Q: What chemical problem does this site on the ribonuclease P protein component from Eubacteriales pose for a nanobody?

A: It combines a polar, arginine-rich helix with neighboring strands, so a binder must satisfy hydrogen-bonding groups while covering scattered nonpolar surface. The structures and binding outcomes here are model predictions, not assay measurements.

Q: The target sequence is: MAKTFSLKKANRLRKNRDFQIVYHRGRSQGSPLMALIARKSRYGYRVGFTCGKKVGNSVTRNRARRLMKENFRLMQGRIVGNWDMVFVGRAPIRDADFKAVGQSMEKLLLKAGIFK

The starting nanobody is: QVQLAESGGGLVQAGGSLRLSCAASGRTSSLYWMGWFRQAPGKERDFVAGISLLIDKPYYADSVKGRFTITRDNYKNTLYLQMDSLKPEDTAVYYCKGAEMLPGGSGTRHVWGQGTLVTVSS

Predicted structure:
């Protein structure tokens, strides 16, 4: 993928503490494949990807996270404002392809007011 | 909507233990996060421990890590905080907080319990 679409380390939520802050202070948007929890942040945007236990084993969960990460990476240029975001894959994501994940993600970001 | 009710607070000597409970009622299937906060007199509410109900992953404030354990009983819709090795600085009103997804999956309602007092004497 081109350098301009990379998801930089600075734009990643990595610490459990940061995920928990998003969970208890953010607002949610839900869909069958995934949920988005987001809160306003001070500088730029950060995103994290995780899966519920019902998605499957570690191989299945890693695939789901990768599909979410790759879709976000390609659409991150459409973000308006400063946000901390967590995407949580739900059980049906196990059977979803790249396009379906992307369509669900786009809808959630529009509903959350993160995309315009 | 969800209601939260705390119980289990009381007076305990330093080094002792207490277990707090937070019973959730109402539309509990909409909860995606629960946690505990505490407020000492004249201070802001501080985070103590929380758990994502979507992935069952707990997290603890540094000040309580190793001493407190957060657990959940899915059948009773109850969150627990086991507090061991209690110190006088743990004295506070402890509050349960929940985050629930609104109907239609668009938005969040944050819910607080009424609080339960924990006093740790030296």
């Amino acid at each position: 993928m081109a350098k301009t679409f990379s998801l930089k380390k600075a734009n990643r939520l990595r610490k459990n503490r940061d995920f928990q802050i998003v969970y208890h202070r953010g607002r949610s948007q839900g869909s069958p494949l995934m949920a988005l929890i987001a809160r306003k942040s001070r500088y730029g945007y950060r995103v994290g990807f995780t899966c519920g236990k019902k998605v499957g084993n570690s191989v299945t969960r890693n695939r789901a996270r990768r599909l979410m990460k790759e879709n976000f990476r390609l659409m991150q240029g459409r973000i308006v404002g400063n946000w901390d975001m967590v995407f949580v894959g739900r059980a049906p994501i196990r059977d979803a392809d790249f396009k379906a994940v992307g369509q669900s993600m786009e809808k959630l970001l529009l509903k959350a007011g993160i995309f315009k | 909507q969800v209601q939260l009710a705390e119980s289990g607070g009381g007076l305990v000597q330093a080094g002792g233990s207490l277990r707090l409970s937070c019973a959730a009622s109402g539309r509990t299937s909409s909860l995606y996060w629960m946690g505990w906060f505490r407020q000492a007199p004249g201070k802001e509410r501080d985070f103590v421990a929380g758990i994502s109900l979507l992935i069952d992953k707990p997290y603890y404030a540094d000040s309580v890590k190793g001493r407190f354990t957060i657990t959940r009983d899915n059948y009773k819709n109850t969150l627990y905080l086991q507090m061991d090795s209690l110190k006088p600085e743990d004295t506070a009103v402890y509050y349960c907080k929940g985050a629930e997804m609104l109907p239609g999956g668009s938005g969040t309602r944050h819910v607080w319990g009424q609080g339960t007092l924990v006093t740790v004497s030296s």

How are variants compared?

A: Each is made from the reference, the best design so far, and judged against it. Substitutions are always in the binder, and numbering is sequential along each chain, with no antibody scheme.

Q: In CDR3, Ser106 hydrogen-bonds to target Gln29. What does p.Ser106Tyr do?

A: It is predicted to diminish binding. No reliable bound arrangement emerges, so it is only a guess that the ring is too bulky for this spot.

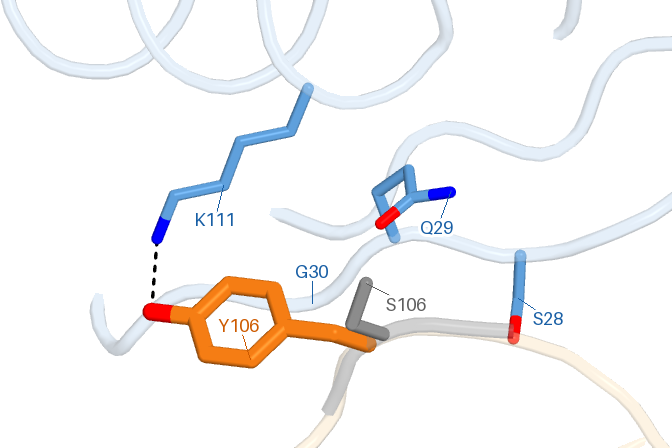
The p.Ser106Tyr site near target Gln29 and Gly30, with the old side chain gray, the new one orange and target residues blue. Throughout, dashed lines are the polar contacts of just the one model drawn; some don't hold up in repeat predictions, and the text doesn't count them.

Q: Tyr32 in CDR1 rests against target Ser28 and Ile37. How does p.Tyr32Thr fare?

A: The calculation disfavors it and cannot place the binder with confidence. Threonine may be too short to cover the surface that the ring reaches.

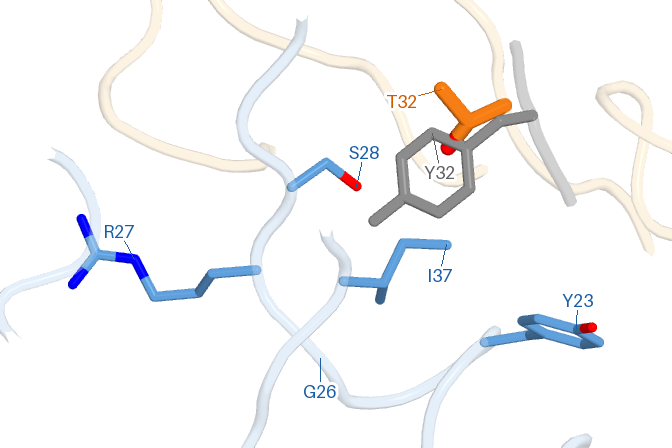
The p.Tyr32Thr substitution with target Ser28 and Ile37.

Q: What about p.Met101Ser in CDR3, where methionine lies against target Gly30?

A: Predicted binding is reduced, and the docking is again uncertain. Glycine leaves the target's backbone exposed, and a long nonpolar side chain probably covers it better than serine can.

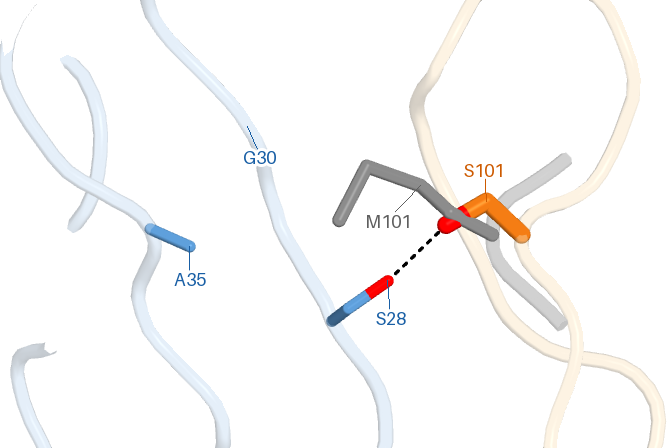
Target Ser28, Gly30 and Ala35 around p.Met101Ser.

Q: His110 in CDR3 contacts target Arg25 and hydrogen-bonds to the backbone of target Gly26. What follows from p.His110Phe?

A: It is expected to enhance affinity, and it becomes the reference. Phe110 gives up the hydrogen bond but lies against target His24, Arg25 and Arg27, plausibly because an aromatic face suits histidine and arginine side chains. Elsewhere, binder Asp56 gains a salt bridge to target Lys53, while binder Ile55 loses target Cys51 and binder Ser106 loses its bond to target Gln29.

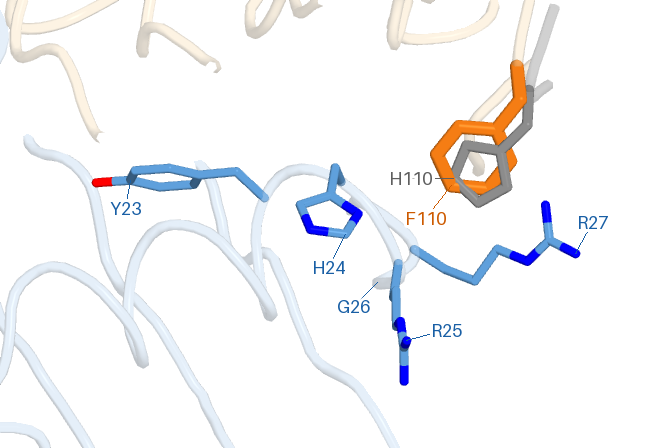
The p.His110Phe substitution beside target His24, Arg25, Gly26 and Arg27.

Q: On this reference, what does p.Tyr32Ser do to the position that touches target Ser28 and Ile37?

A: It is predicted to be very harmful. The model finds no dependable complex, which fits the idea that a small hydroxyl side chain cannot replace the ring.

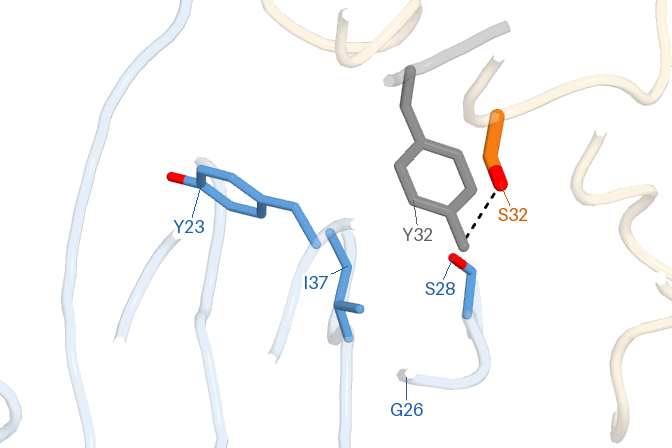
The p.Tyr32Ser site with target Tyr23, Ser28 and Ile37.

Q: Lys57 in CDR2 touches target Asn16, and its backbone hydrogen-bonds to target Gln20. What about p.Lys57Arg?

A: Predicted binding is essentially unchanged, and the reference keeps lysine. Arginine makes the same contacts, as is reasonable for another long, positive side chain on the same backbone.

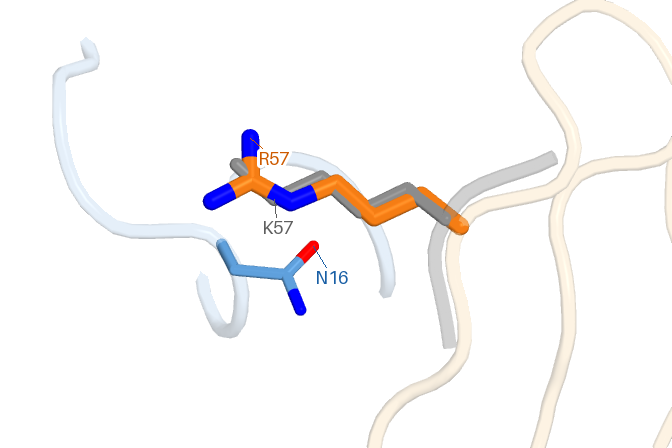
The p.Lys57Arg substitution next to target Asn16.

Q: Ser52 in CDR2 sits against target Tyr23. How does p.Ser52Met compare?

A: It is predicted to boost binding greatly and is carried forward. Met52 still contacts target Tyr23, and its longer, flexible side chain probably fills the space beside that ring better. Binder Ile55 gains contacts with target Cys51 and Gly52, while target Lys53 loses its salt bridge to binder Asp56 and its backbone bond to binder Leu54.

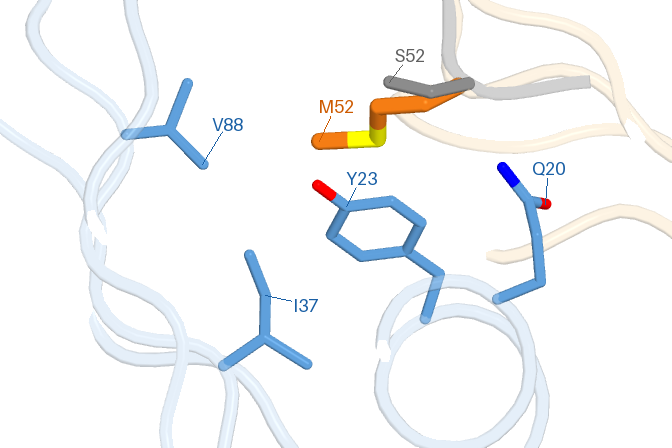
Target Gln20, Tyr23, Ile37 and Val88 around p.Ser52Met.

Q: The binder's Gly50, in CDR2, only grazes target Gln20. What happens with p.Gly50Glu?

A: The calculation strongly disfavors it. Glu50 does reach target Gln20, but binder Trp33 loses its hydrogen bond to that residue and binder Phe47 loses target His24. The added side chain seems to crowd out existing interactions.

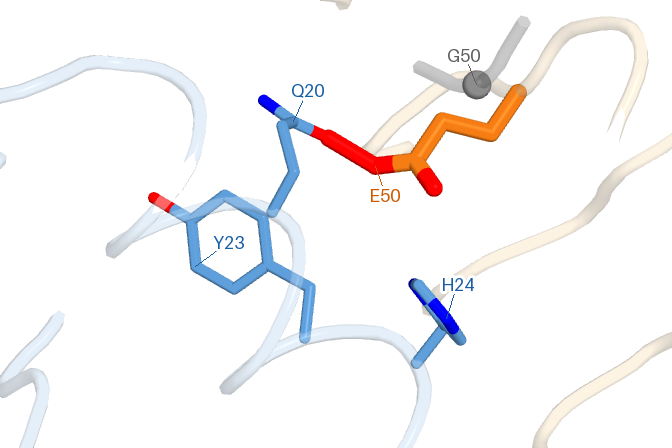
The p.Gly50Glu substitution facing target Gln20, Tyr23 and His24.

Q: Tyr59 in CDR2 lies along target Asn16, Arg17 and Gln20. What is the effect of p.Tyr59Phe?

A: Predicted binding is improved, and this variant is the new reference. Phe59 touches the same residues, so the contacts do not explain the gain. Possibly it avoids the cost of stripping water from a hydroxyl that has no partner on the target.

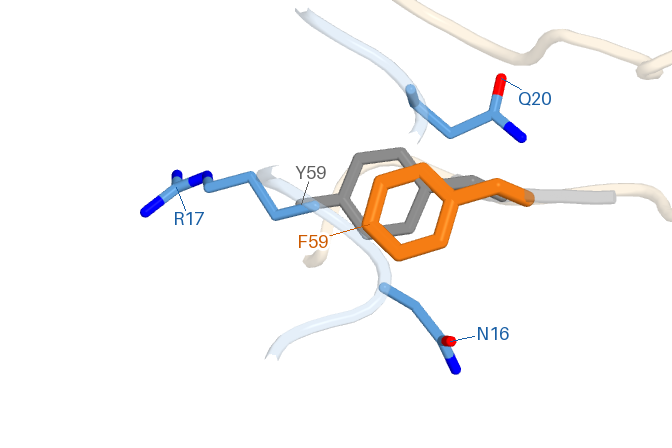
The p.Tyr59Phe substitution along target Asn16, Arg17 and Gln20.

Q: Trp33 in CDR1 hydrogen-bonds to target Gln20 and leans on target Tyr23 and His24. What about p.Trp33Ser?

A: It is expected to reduce affinity. Ser33 loses the bond and hardly reaches either ring. Other contacts shift: binder Tyr32 bonds to the backbone of target Gly26, for example, while binder Phe110 loses target His24. The adjustments apparently cannot make up for the broad indole.

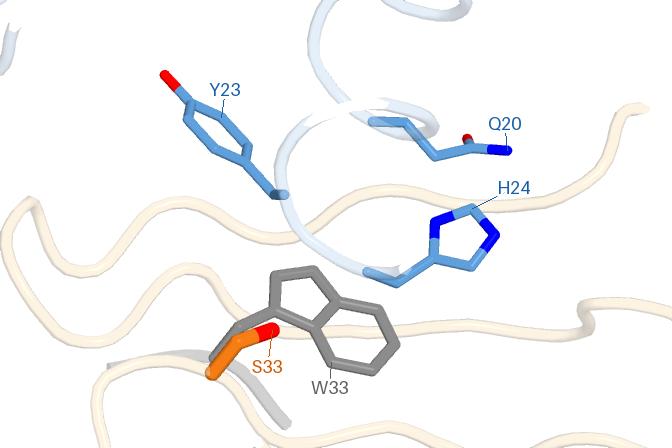
Target Gln20, Tyr23 and His24 beside p.Trp33Ser.

Q: Gly107 in CDR3 uses its backbone to hydrogen-bond with target Ser28, including a backbone-to-backbone bond. How does p.Gly107Tyr fare?

A: Predicted binding is sharply reduced. The bonds disappear, and Tyr107 merely brushes target Arg27 and Ser28. Close pairing with this strand may need glycine's small size or backbone freedom.

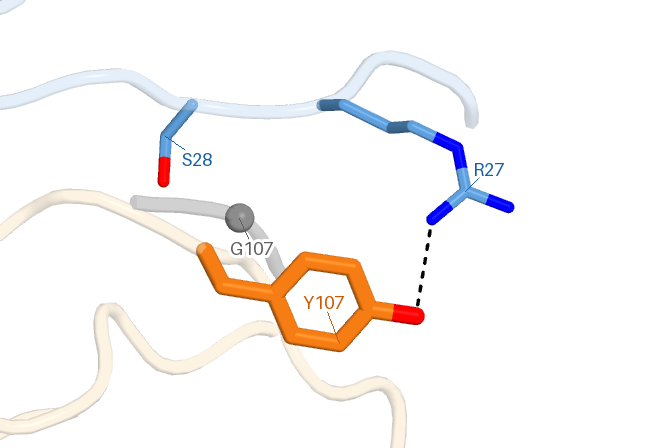
The p.Gly107Tyr substitution near target Arg27 and Ser28.

Q: Returning to binder Met101 and its contact with target Gly30, what does p.Met101Asn do?

A: It is predicted to diminish binding substantially. Asn101 forms a hydrogen bond to target Ser28 but leaves Gly30. Together with the serine variant, this suggests that nonpolar coverage matters more here than a polar partner.

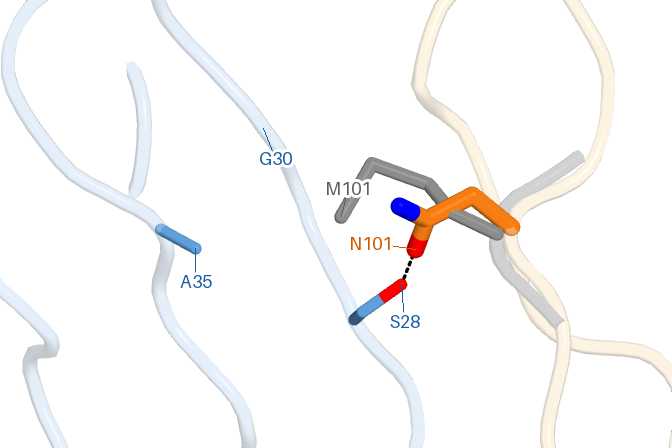
The p.Met101Asn site with target Ser28, Gly30 and Ala35.

Q: Binder Phe110 lies against target His24, Arg25 and Arg27. What comes of p.Phe110Glu?

A: This one is strongly disfavored by the calculation. Despite the nearby positive charges, Glu110 forms no salt bridge and keeps only a faint contact with target His24. The patch appears to prefer a flat ring to an opposite charge.

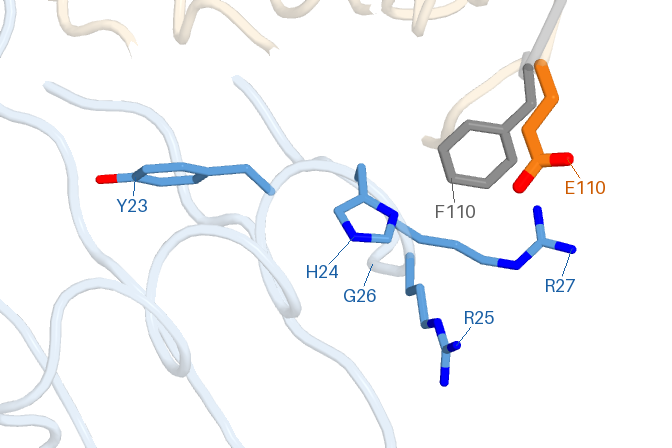
The p.Phe110Glu substitution beside target His24, Arg25 and Arg27.

Q: Binder Met52 touches target Tyr23. What about p.Met52Tyr?

A: A large reduction in affinity is expected. Tyr52 reaches target Ile37 and Val88 as well as Tyr23, but binder Leu54 loses target Val88, and binder Ile55 loses target Thr50 and Cys51. The rigid ring probably gains its contacts by displacing the rest of CDR2.

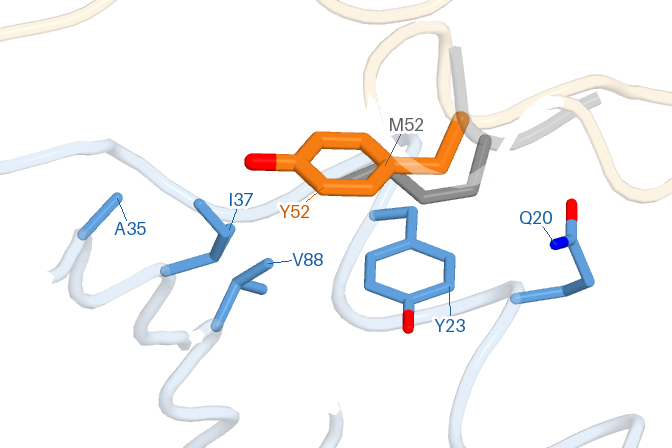
Target Tyr23, Ile37 and Val88 around p.Met52Tyr.

Q: Thr108 in CDR3 contacts target Arg27 and hydrogen-bonds to both the backbone and side chain of target Ser28. What does p.Thr108His do?

A: It is predicted to be very harmful. His108 retains the Arg27 contact but neither bond, and the bond from binder Ser106 to target Gln29, present in this reference, is lost too. Threonine's short reach likely puts its hydroxyl just where the strand can use it.

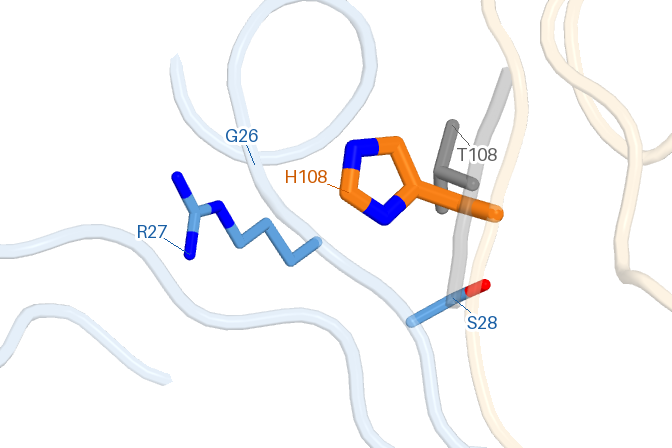
The p.Thr108His substitution with target Gly26, Arg27 and Ser28.

Q: Binder Phe59 covers target Asn16, Arg17 and Gln20. How does p.Phe59Thr compare?

A: Predicted binding is reduced. Thr59 keeps target Asn16 and Gln20, even adding a hydrogen bond to the latter, but no longer reaches Arg17. A ring spanning this part of the helix seems worth more than that bond.

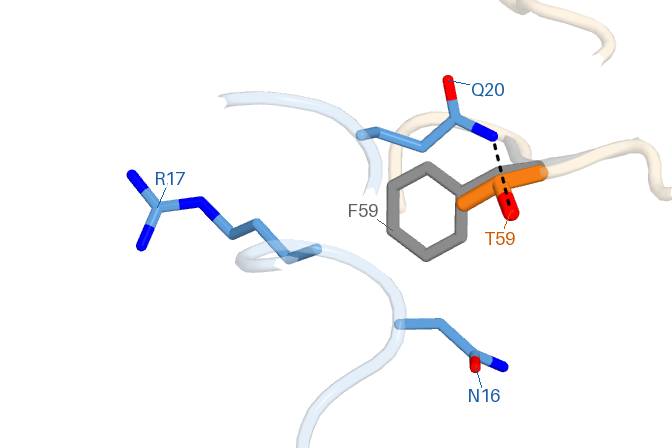
Target Asn16, Arg17 and Gln20 beside p.Phe59Thr.

Q: What does p.Gly107Val do at the glycine whose backbone bonds to target Ser28?

A: It is expected to reduce affinity greatly. Val107 holds no lasting contact with the target, and binder Ser106 loses its bond to target Gln29. Since valine and tyrosine both disrupt the pairing, the loop probably has little tolerance for a side chain here.

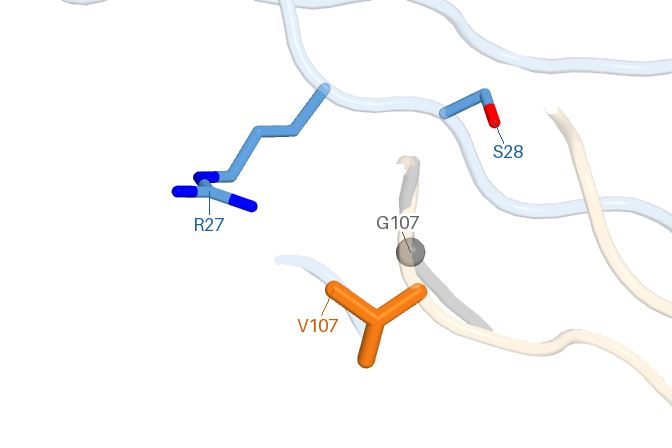
The p.Gly107Val site near target Arg27 and Ser28.

Q: And p.Met52Phe, replacing the methionine that rests on target Tyr23?

A: The calculation disfavors it by a wide margin. Like tyrosine, Phe52 touches target Tyr23, Ile37 and Val88, while binder Ile55 loses target Thr50. Binder Leu54 regains a backbone bond to target Lys53, but binder Ser106 loses its bond to target Gln29. With no hydroxyl to blame, the ring's shape is the likely problem.

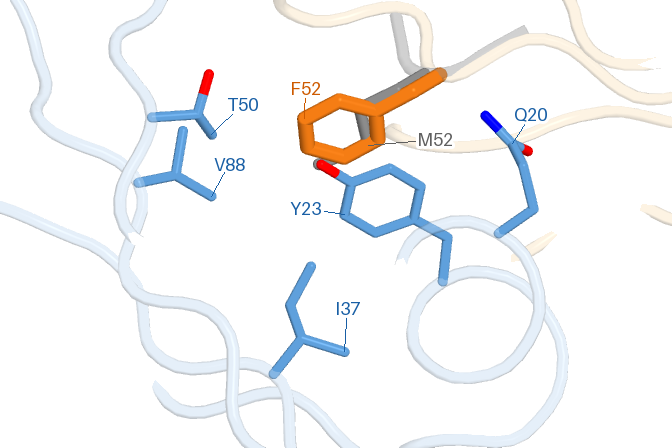
The p.Met52Phe substitution among target Tyr23, Ile37, Thr50 and Val88.

Q: What happens with p.Tyr32Asp, where the binder's ring meets target Ser28 and Ile37?

A: It is predicted to diminish binding severely, and no trustworthy complex is found. Like threonine and serine, aspartate is short and polar, and it presumably leaves the nonpolar side chain of target Ile37 uncovered.

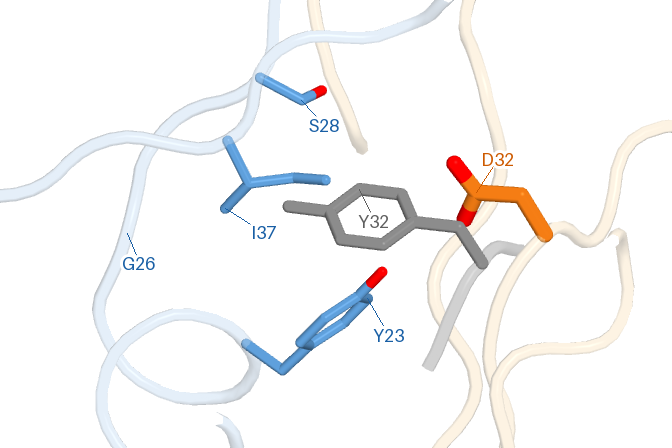
Target Tyr23, Ser28 and Ile37 around p.Tyr32Asp.

Q: Which design is best overall?

A: The one carrying p.Ser52Met/p.Tyr59Phe/p.His110Phe. Its predicted binding is greatly improved over the start, and its interface is modelled with confidence.

Its sequence is: QVQLAESGGGLVQAGGSLRLSCAASGRTSSLYWMGWFRQAPGKERDFVAGIMLLIDKPFYADSVKGRFTITRDNYKNTLYLQMDSLKPEDTAVYYCKGAEMLPGGSGTRFVWGQGTLVTVSS

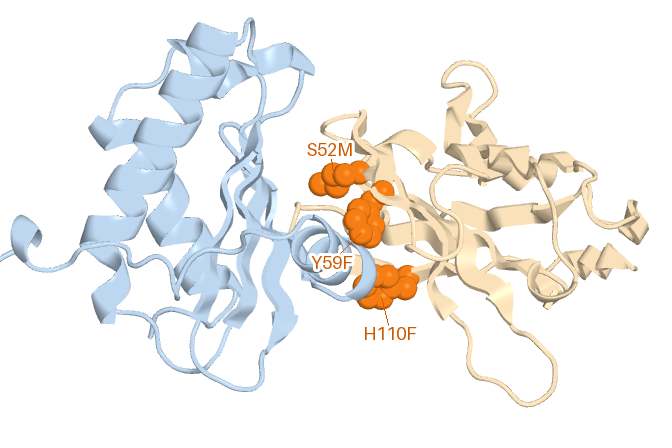
The whole final complex, with the target pale blue, the binder pale orange and the side chains that differ from the start as orange spheres.

Q: What does this target want from a binder?

A: The predictions favor aromatic cover over and around its polar helix: binder Phe59 along target Asn16, Arg17 and Gln20, binder Trp33 on target Tyr23 and His24, and binder Phe110 across target His24, Arg25 and Arg27. Beside target Tyr23, binder position 52 does best with methionine, which offers nonpolar bulk that can bend.

Along the strands, they favor binder Tyr32 over target Ser28 and Ile37, and binder Met101 over target Gly30. The binder's Ser106, Gly107 and Thr108 supply closely fitted hydrogen bonds to target Ser28 and Gln29, while its position 57 accepts lysine or arginine.

The predictions argue against short polar replacements for the binder's interface rings or Met101, aromatic rings at its position 52, and added bulk at its positions 50 and 106 to 108. Glutamate is disfavored at binder positions 50 and 110 despite the target's positive charge, and a new contact is a poor trade when it displaces those of its neighbors.